The target was a DUF6985 domain-containing protein from Bacteroidota, possibly a single domain of it.

Target sequence: MTKEEIISKGIFIEDRFNVNYSEFKIELYLDFFRTNNEILFSNLTSLDSEPQMTVLTEIVNELISFDKKNEEWIKDKSWEHFKICVKNTSYGMVDDDGFENEKEANIAHFKIYNKEDSYNALKLKLIMVDLDFTEFRYINLIFKCPWDEEHGIWIGVKNGILESVN

Starting nanobody, numbered sequentially along the chain: QVQLVESGGGLVQPGGSLRLSCAASGFLFKFLPLSWVRQAPGEGFEWVSSISMNGRTNDGDSAKGRFTTSRDDAKNTLYLQMSNLQPEDTGVYYCATRYYDVNEGFEDSWGQGTQVTVSS

In silico complex, binder last:
Amino acid sequence: MTKEEIISKGIFIEDRFNVNYSEFKIELYLDFFRTNNEILFSNLTSLDSEPQMTVLTEIVNELISFDKKNEEWIKDKSWEHFKICVKNTSYGMVDDDGFENEKEANIAHFKIYNKEDSYNALKLKLIMVDLDFTEFRYINLIFKCPWDEEHGIWIGVKNGILESVN
Amino acid sequence: QVQLVESGGGLVQPGGSLRLSCAASGFLFKFLPLSWVRQAPGEGFEWVSSISMNGRTNDGDSAKGRFTTSRDDAKNTLYLQMSNLQPEDTGVYYCATRYYDVNEGFEDSWGQGTQVTVSS
């Protein structure tokens, strides 16, 4: 997509108490996610601001180009996050269900036995980008998941490479 | 529960310094920008500064050259170092964020504030 196409499809919103807290919001169908997705760009100064609009355009086109490599990282990170969460939390009942340990009970509670199961349980809620820095592309993918109802999973992608997970 | 708790306010003389802290909990602090906002008696809110998730700051006119905003993601704490304070800086100082809740959507959160009084 061109910058002009993106601008025509989105909405620029100025924050009423903070002029540097302006944002650009666009909803796009993304083939990778097989749904319409909300993409929020925070701290956009204006629709003429550079290099912000160049980075914004690059990020939109990066999201459109997401492929099988991106899918594998998300699967790996969803599985890693699940394992950490169930190790440190009691969601299942060891005594009630006859499981040998709390981790085993938690797995049975969620019915998530591998990374494919963990990935299939994710629901993308928001794609969030902070344009206050433009030296690189940084995308936050925010998913709802059953094993962390309070926070979900926040996956950071820096310059097309997985950077962080919450 | 999302909580923001400011501290470090007090009474200082003109030209003095204070360091404000904001302890945060209940949200993913390192993924979000944060702001300092103030309110003088009988006035509206004034944006003081913002800090992005990567530590880049943006300062309002009142803060430029006198105040320094920083964050410590390991401690979930936002800081405002104030110097050369003047009577016009008197007010209640709040930390604030607009955070995303995967269940509720976007929400605004503010602390209860800390009083700064600059008086001779």
């Amino acid at each position: 997509m061109t910058k002009e196409e993106i601008i025509s499809k989105g909405i620029f919103i100025e924050d009423r108490f903070n002029v540097n807290y302006s944002e650009f919001k666009i909803e796009l169908y993304l083939d990778f996610f097989r749904t319409n997705n909300e993409i929020l760009f925070s701290n956009l100064t204006s629709l003429d601001s550079e290099p912000q609009m160049t980075v914004l355009t690059e990020i939109v086109n990066e999201l459109i180009s997401f492929d099988k490599k991106n899918e594998e990282w998300i699967k790996d990170k969803s599985w890693e996050h699940f394992k950490i969460c169930v190790k440190n939390t009691s969601y299942g009942m060891v005594d009630d269900d006859g499981f040998e340990n709390e981790k085993e009970a938690n797995i049975a509670h969620f019915k998530i036995y591998n990374k494919e199961d963990s990935y299939n349980a994710l629901k993308l809620k928001l794609i969030m980008v902070d344009l206050d820095f433009t030296e690189f592309r940084y995308i936050n993918l925010i998913f709802k998941c059953p094993w962390d109802e309070e926070h979900g999973i926040w996956i950071g992608v820096k310059n097309g490479i997985l950077e962080s997970v919450n | 529960q999302v909580q923001l708790v400011e501290s470090g306010g007090g009474l200082v003389q003109p030209g003095g310094s204070l360091r404000l802290s904001c302890a945060a909990s209940g949200f993913l602090f390192k993924f979000l920008p944060l702001s300092w906002v103030r309110q003088a008696p009988g006035e509206g809110f004034e944006w003081v500064s913002s800090i992005s998730m990567n530590g880049r700051t943006n300062d309002g006119d009142s803060a430029k050259g006198r105040f320094t905003t920083s964050r410590d993601d390991a401690k979930n704490t936002l800081y405002l170092q104030m110097s050369n304070l003047q009577p016009e800086d008197t007010g209640v100082y709040y930390c604030a964020t607009r955070y995303y809740d995967v269940n509720e959507g976007f929400e605004d959160s503010w602390g209860q504030g800390t009083q700064v009084t600059v008086s001779s």

All structures and binding outcomes below were computed rather than measured.

## Design 1: Y100→W

The Y100→W variant showed reduced predicted binding. In the binder's CDR3, Y100 had rested against target strand residues K125, L126, I142 and W154. Tryptophan lost K125, although binder V102 gained contact with target K144. The larger ring may have fitted this surface less well, and the starting nanobody remained the working design.

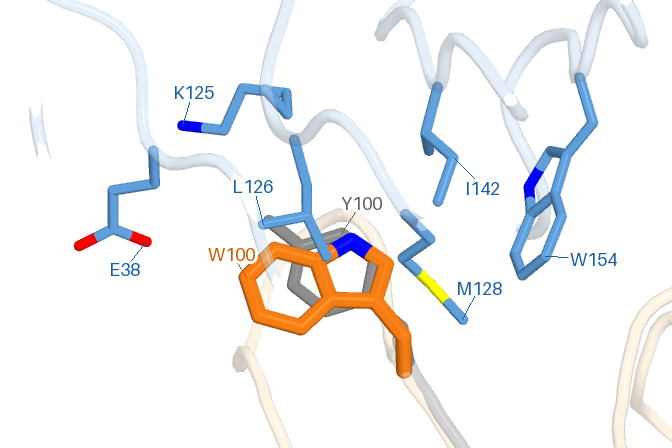
Y100→W near target K125, L126, I142 and W154, with the old side chain gray, the new one orange and target residues blue. The close-ups each come from a single predicted structure, whose polar contacts are dashed; a bond that most other predictions lack is treated as absent in the text.

## Design 2: N54→F

The N54→F variant was compared with the working design, and its predicted binding was judged better. In CDR2, asparagine had reached only target F133, whereas phenylalanine also met F136 and Y138. A nonpolar ring probably suited this aromatic cluster, outweighing contacts that binder S52, M53 and R56 lost with target D132 and F133. The edit was kept.

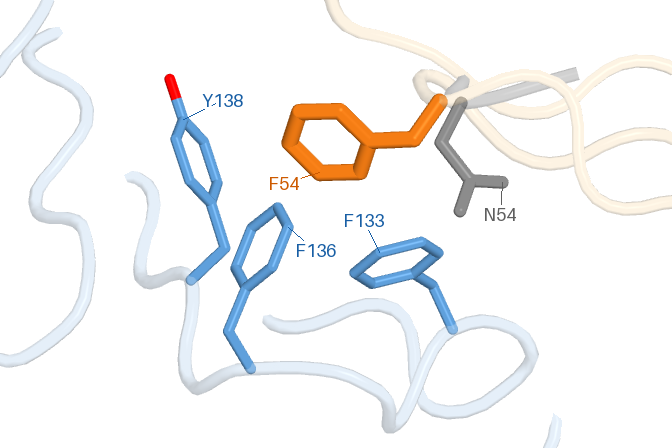
N54→F with target F133, F136 and Y138.

## Design 3: N58→M

The N58→M variant looked, in the prediction, like neither a better nor a worse binder. In the working design, N58 of CDR2 only grazed target D132. Methionine lay more fully against it but offered the carboxylate no hydrogen bond, which may explain why closer contact brought no benefit. N58 stayed.

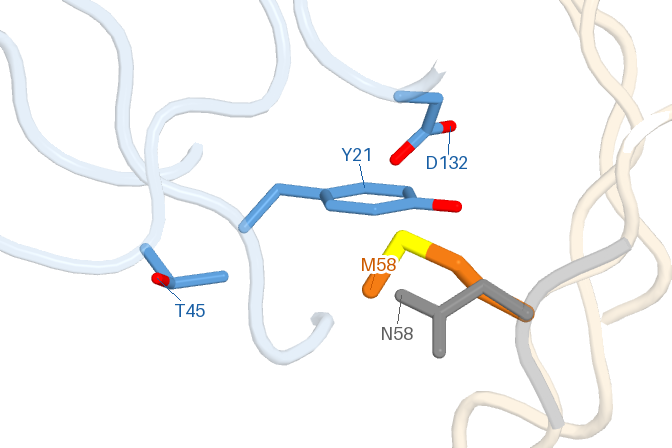
N58→M with target Y21, T45 and D132.

## Design 4: Y100→W and V102→Y

Carrying Y100→W and V102→Y, the binder was predicted to attach much less firmly. W100 lost target K125 and W154. Also in CDR3, Y102 gave up valine's contact with target H151, reached K144, E149 and E150, and hydrogen-bonded to the C145 backbone. Binder N103 lost its hydrogen bonds to target K144 and E149. Two enlarged side chains may have crowded the loop, and neither was kept.

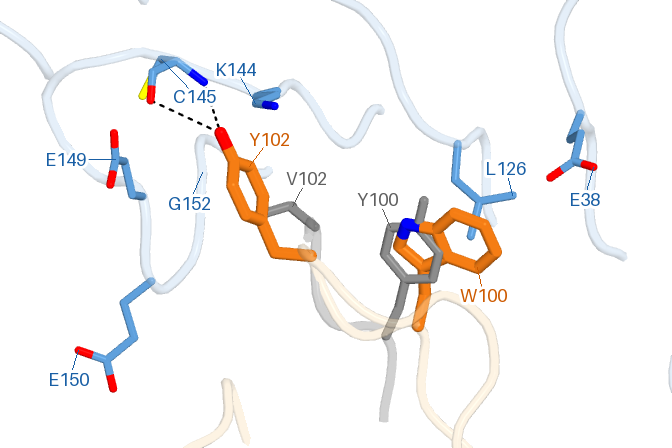
Y100→W and V102→Y with target L126, K144, C145, E149, E150 and G152.

## Design 5: L28→F and V102→A

It seemed that L28→F and V102→A left predicted affinity far lower. In CDR1, F28 retained leucine's target partners, H151, W154 and N166. Alanine, however, only skimmed target H151 and G152, where valine had sat closely. That lost packing was a plausible cause, but the edits were not tested separately. Both were discarded.

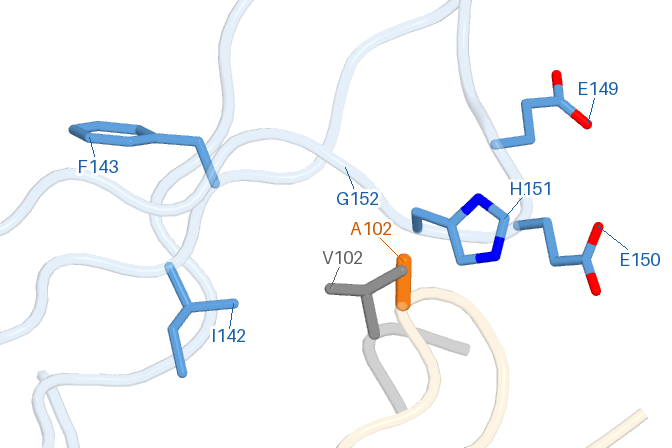
V102→A with target I142, E149, E150, H151 and G152.

## Design 6: F106→L

With F106→L, predicted binding stayed put. This CDR3 phenylalanine had covered target L40 and L126, and leucine reached only L40. Meanwhile, binder framework residue W47 gained contacts with target F17 and N18. Either these compensated or the L126 contact mattered little. F106 was retained.

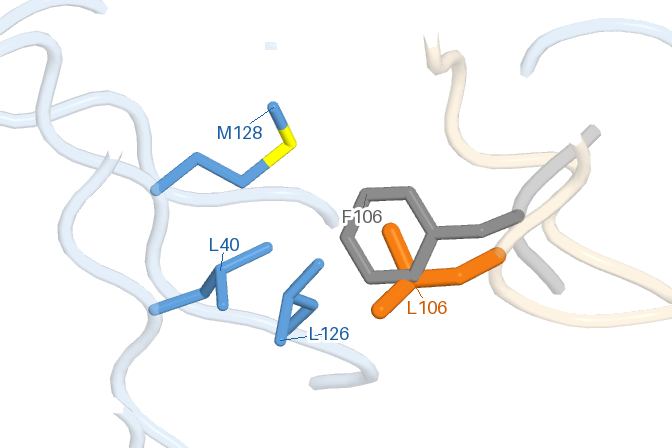
F106→L with target L40, L126 and M128.

## Design 7: F106→V

The F106→V variant showed essentially unchanged predicted binding. The still shorter valine hardly reached target L40 or L126, and binder V102 lost target G152. Together with design 6, this suggested that a large side chain at position 106 contributed little. The working design was unchanged.

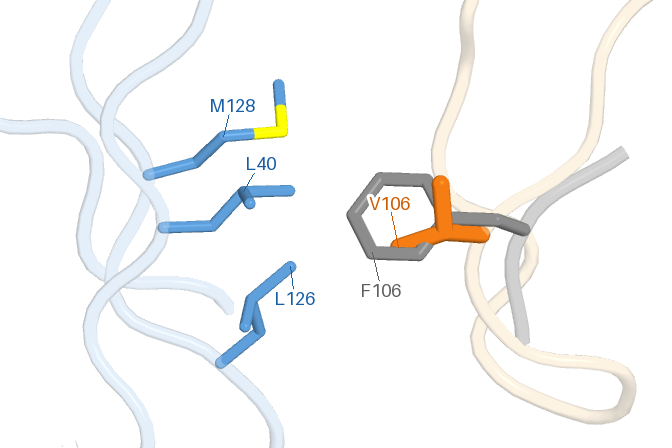
F106→V with target L40, L126 and M128.

## Design 8: Y99→F

Set against the working design, the Y99→F variant was judged about equivalent in predicted binding. Neither ring made lasting contact with the target from this CDR3 position, so removing the hydroxyl apparently cost the interface nothing. Y99 stayed.

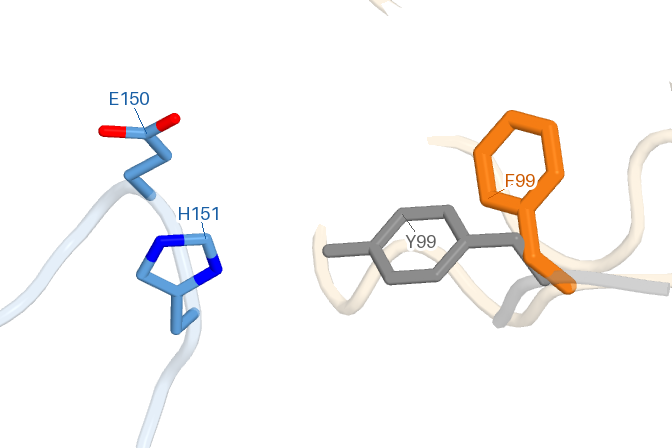
Y99→F with target E150 and H151.

## Design 9: G26→L and N103→E

The variant with G26→L and N103→E looked like a weaker binder in the model. In CDR1, leucine lost glycine's faint contact with target E150 and H151. In CDR3, N103 had hydrogen-bonded to target K144 and the E149 backbone. Glutamate formed a salt bridge with K144 but lost the backbone bond, and placed a negative charge near an acidic loop. Either edit could have been responsible, and both were dropped.

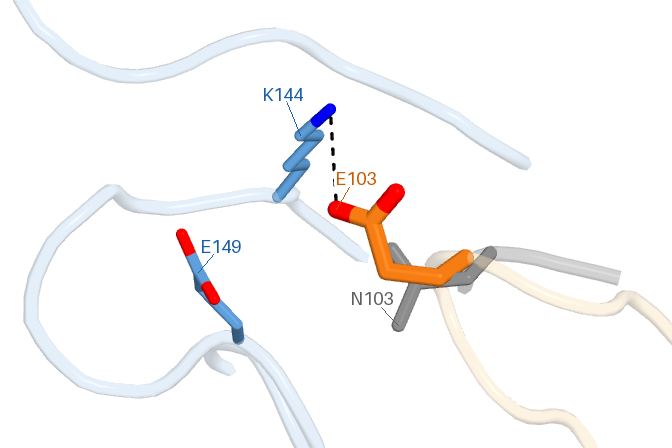
N103→E with target K144 and E149.

## Design 10: L32→H and N58→Q

Carrying L32→H and N58→Q, the binder was expected to attach more firmly. In CDR1, histidine preserved leucine's contact with target W154. Glutamine, longer than asparagine, turned a glancing contact with target D132 into a hydrogen bond, and binder S52 and R56 regained contacts with the same residue. This polar network may have helped, although neither edit was isolated. Both entered the working design.

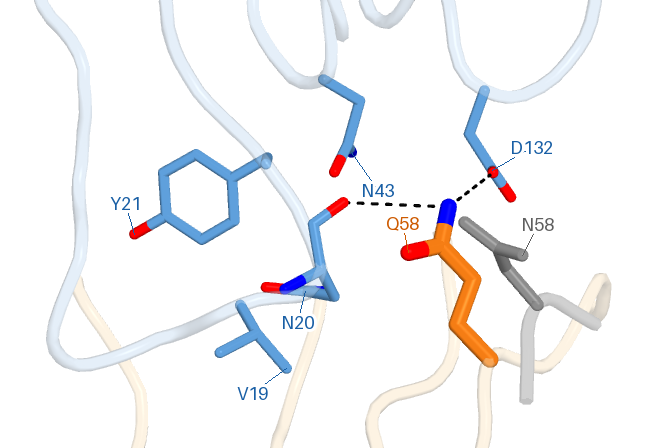
N58→Q with target Y21, N43 and D132.

## Design 11: S52→T and E107→L

It appeared that S52→T and E107→L left predicted affinity about where it was. In CDR2, threonine touched target D130 as well as D132 but lost serine's hydrogen bond to D132. CDR3 position 107 stayed clear of the target. Binder Q58 gained a hydrogen bond to target Y21, and binder D108 a salt bridge to target R16, so gains and losses may have cancelled. Neither edit was kept.

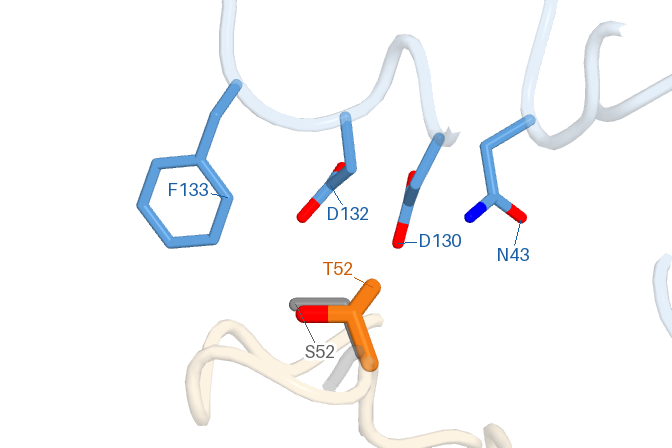
S52→T with target N43, D130, D132 and F133.

## Design 12: D108→E

With D108→E, computed binding held level. Neither acid engaged the target consistently from this CDR3 position, so the longer side chain apparently added nothing. D108 was retained.

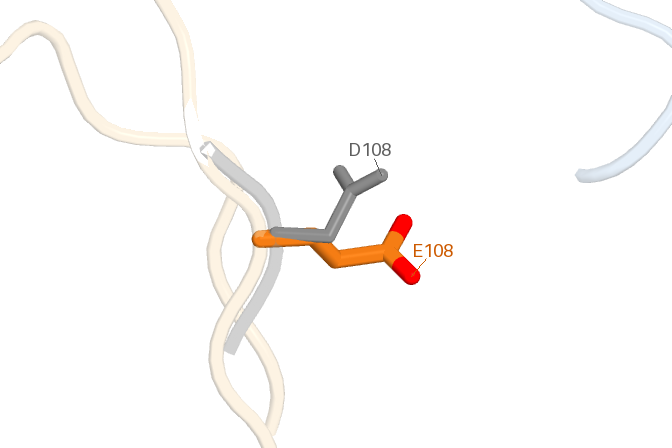
D108→E, with no target residue near enough to be drawn.

## Design 13: L28→P and F54→N

The variant with L28→P and F54→N showed reduced predicted binding. Proline held target W154 but lost leucine's contacts with H151 and N166. Asparagine gave up target F136 and Y138, reversing design 2. That reversal probably contributed, while proline's share remained unknown. Both edits were rejected.

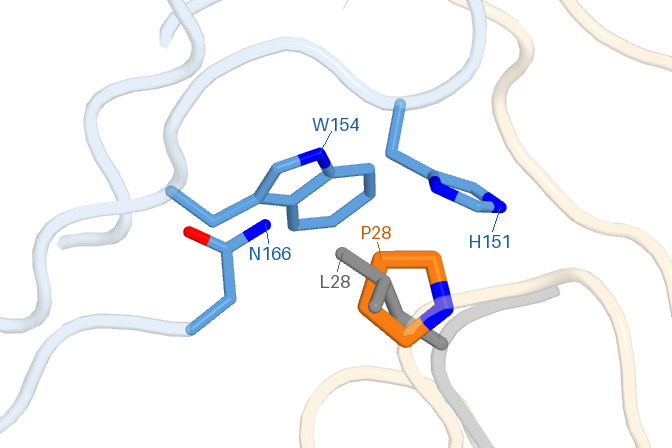
L28→P with target H151, W154 and N166.

## Design 14: P33→T

The P33→T variant was assessed against the working design, and its predicted binding was judged stronger. In CDR1, proline had made no sustained target contact, whereas threonine hydrogen-bonded to target N43. The binder's M53 backbone also bonded to target D130, Q58 bonded to target Y21, and S35 met target F17. A polar side chain and a freer backbone may both have helped the binder settle. The edit was carried forward.

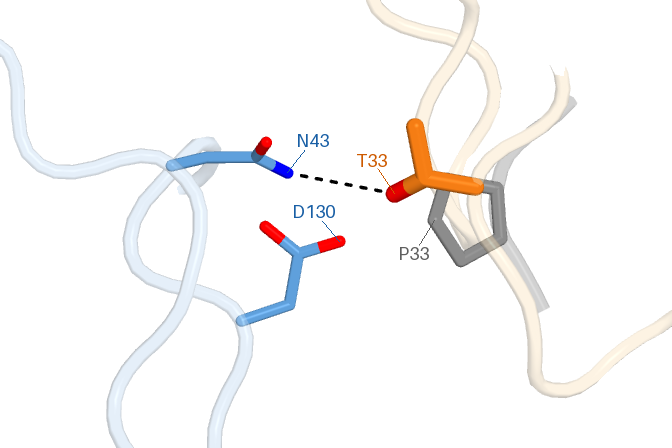
P33→T with target N43 and D130.

## Design 15: L28→P and F54→N with T33

Made in the new working design, L28→P and F54→N gave what looked like a much weaker binder in the prediction. Proline lost target N166, and asparagine again lost target F136 and Y138. The hydrogen bonds from binder T33 and M53 also disappeared, which may explain the larger drop despite new ones from binder G26 and K30. The pair was discarded.

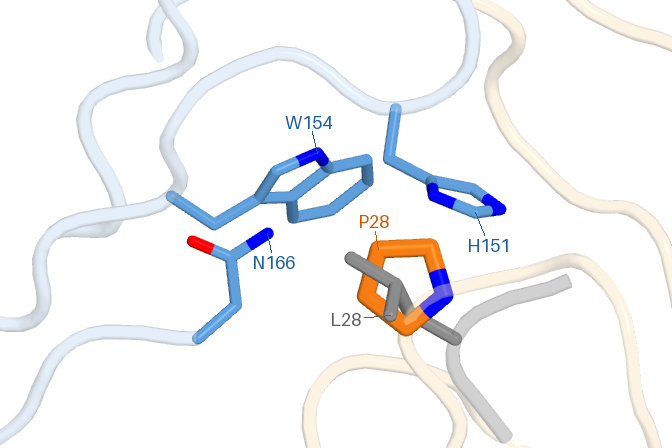
L28→P with target H151, W154 and N166.

## Design 16: F31→V

Carrying F31→V, the binder was predicted to attach with about equal firmness. At this CDR1 position, valine kept phenylalanine's contact with target W154 and exchanged N166 for M128, while binder L28 lost target H151. A smaller nonpolar side chain seemed sufficient, but F31 stayed.

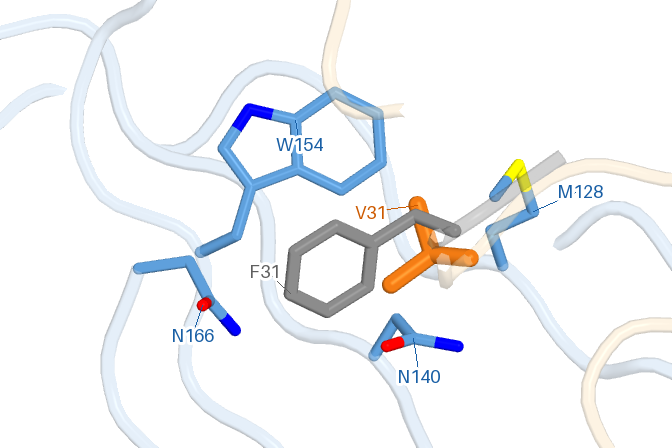
F31→V with target M128, W154 and N166.

## The final design

Design 14 was the best overall. It carried L32→H, P33→T, N54→F and N58→Q, had a confidently modelled interface, and was predicted to bind far better than the starting nanobody.

Final sequence: QVQLVESGGGLVQPGGSLRLSCAASGFLFKFHTLSWVRQAPGEGFEWVSSISMFGRTQDGDSAKGRFTTSRDDAKNTLYLQMSNLQPEDTGVYYCATRYYDVNEGFEDSWGQGTQVTVSS

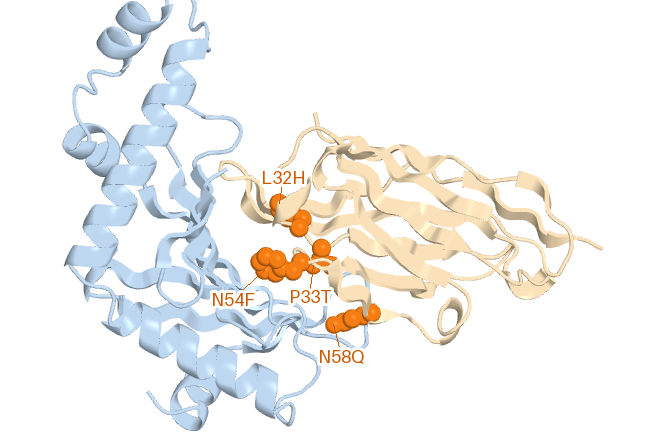
The final complex, with the target pale blue, the binder pale orange and side chains that differed from the start as orange spheres.

The predictions favored an aromatic ring at binder position 54, against target F133, F136 and Y138, and threonine at 33, bonding to target N43. They also favored H32 and Q58 as a pair, with histidine against target W154 and glutamine bonding to D132 and Y21. Binder R56 and R98 formed salt bridges with target E135 and E23, although neither was varied.

The favored designs retained Y100 on the target's strands, L28 and V102 beside target H151, and N103 bonding to target K144 and E149. Positions 31 and 106 tolerated smaller nonpolar residues, and the edits at 99 and 108 made little difference. The predictions argued against tryptophan at 100 and asparagine at 54. On the weaker evidence of paired edits, they also disfavored alanine or tyrosine at 102, phenylalanine or proline at 28, and leucine at 26 combined with glutamate at 103.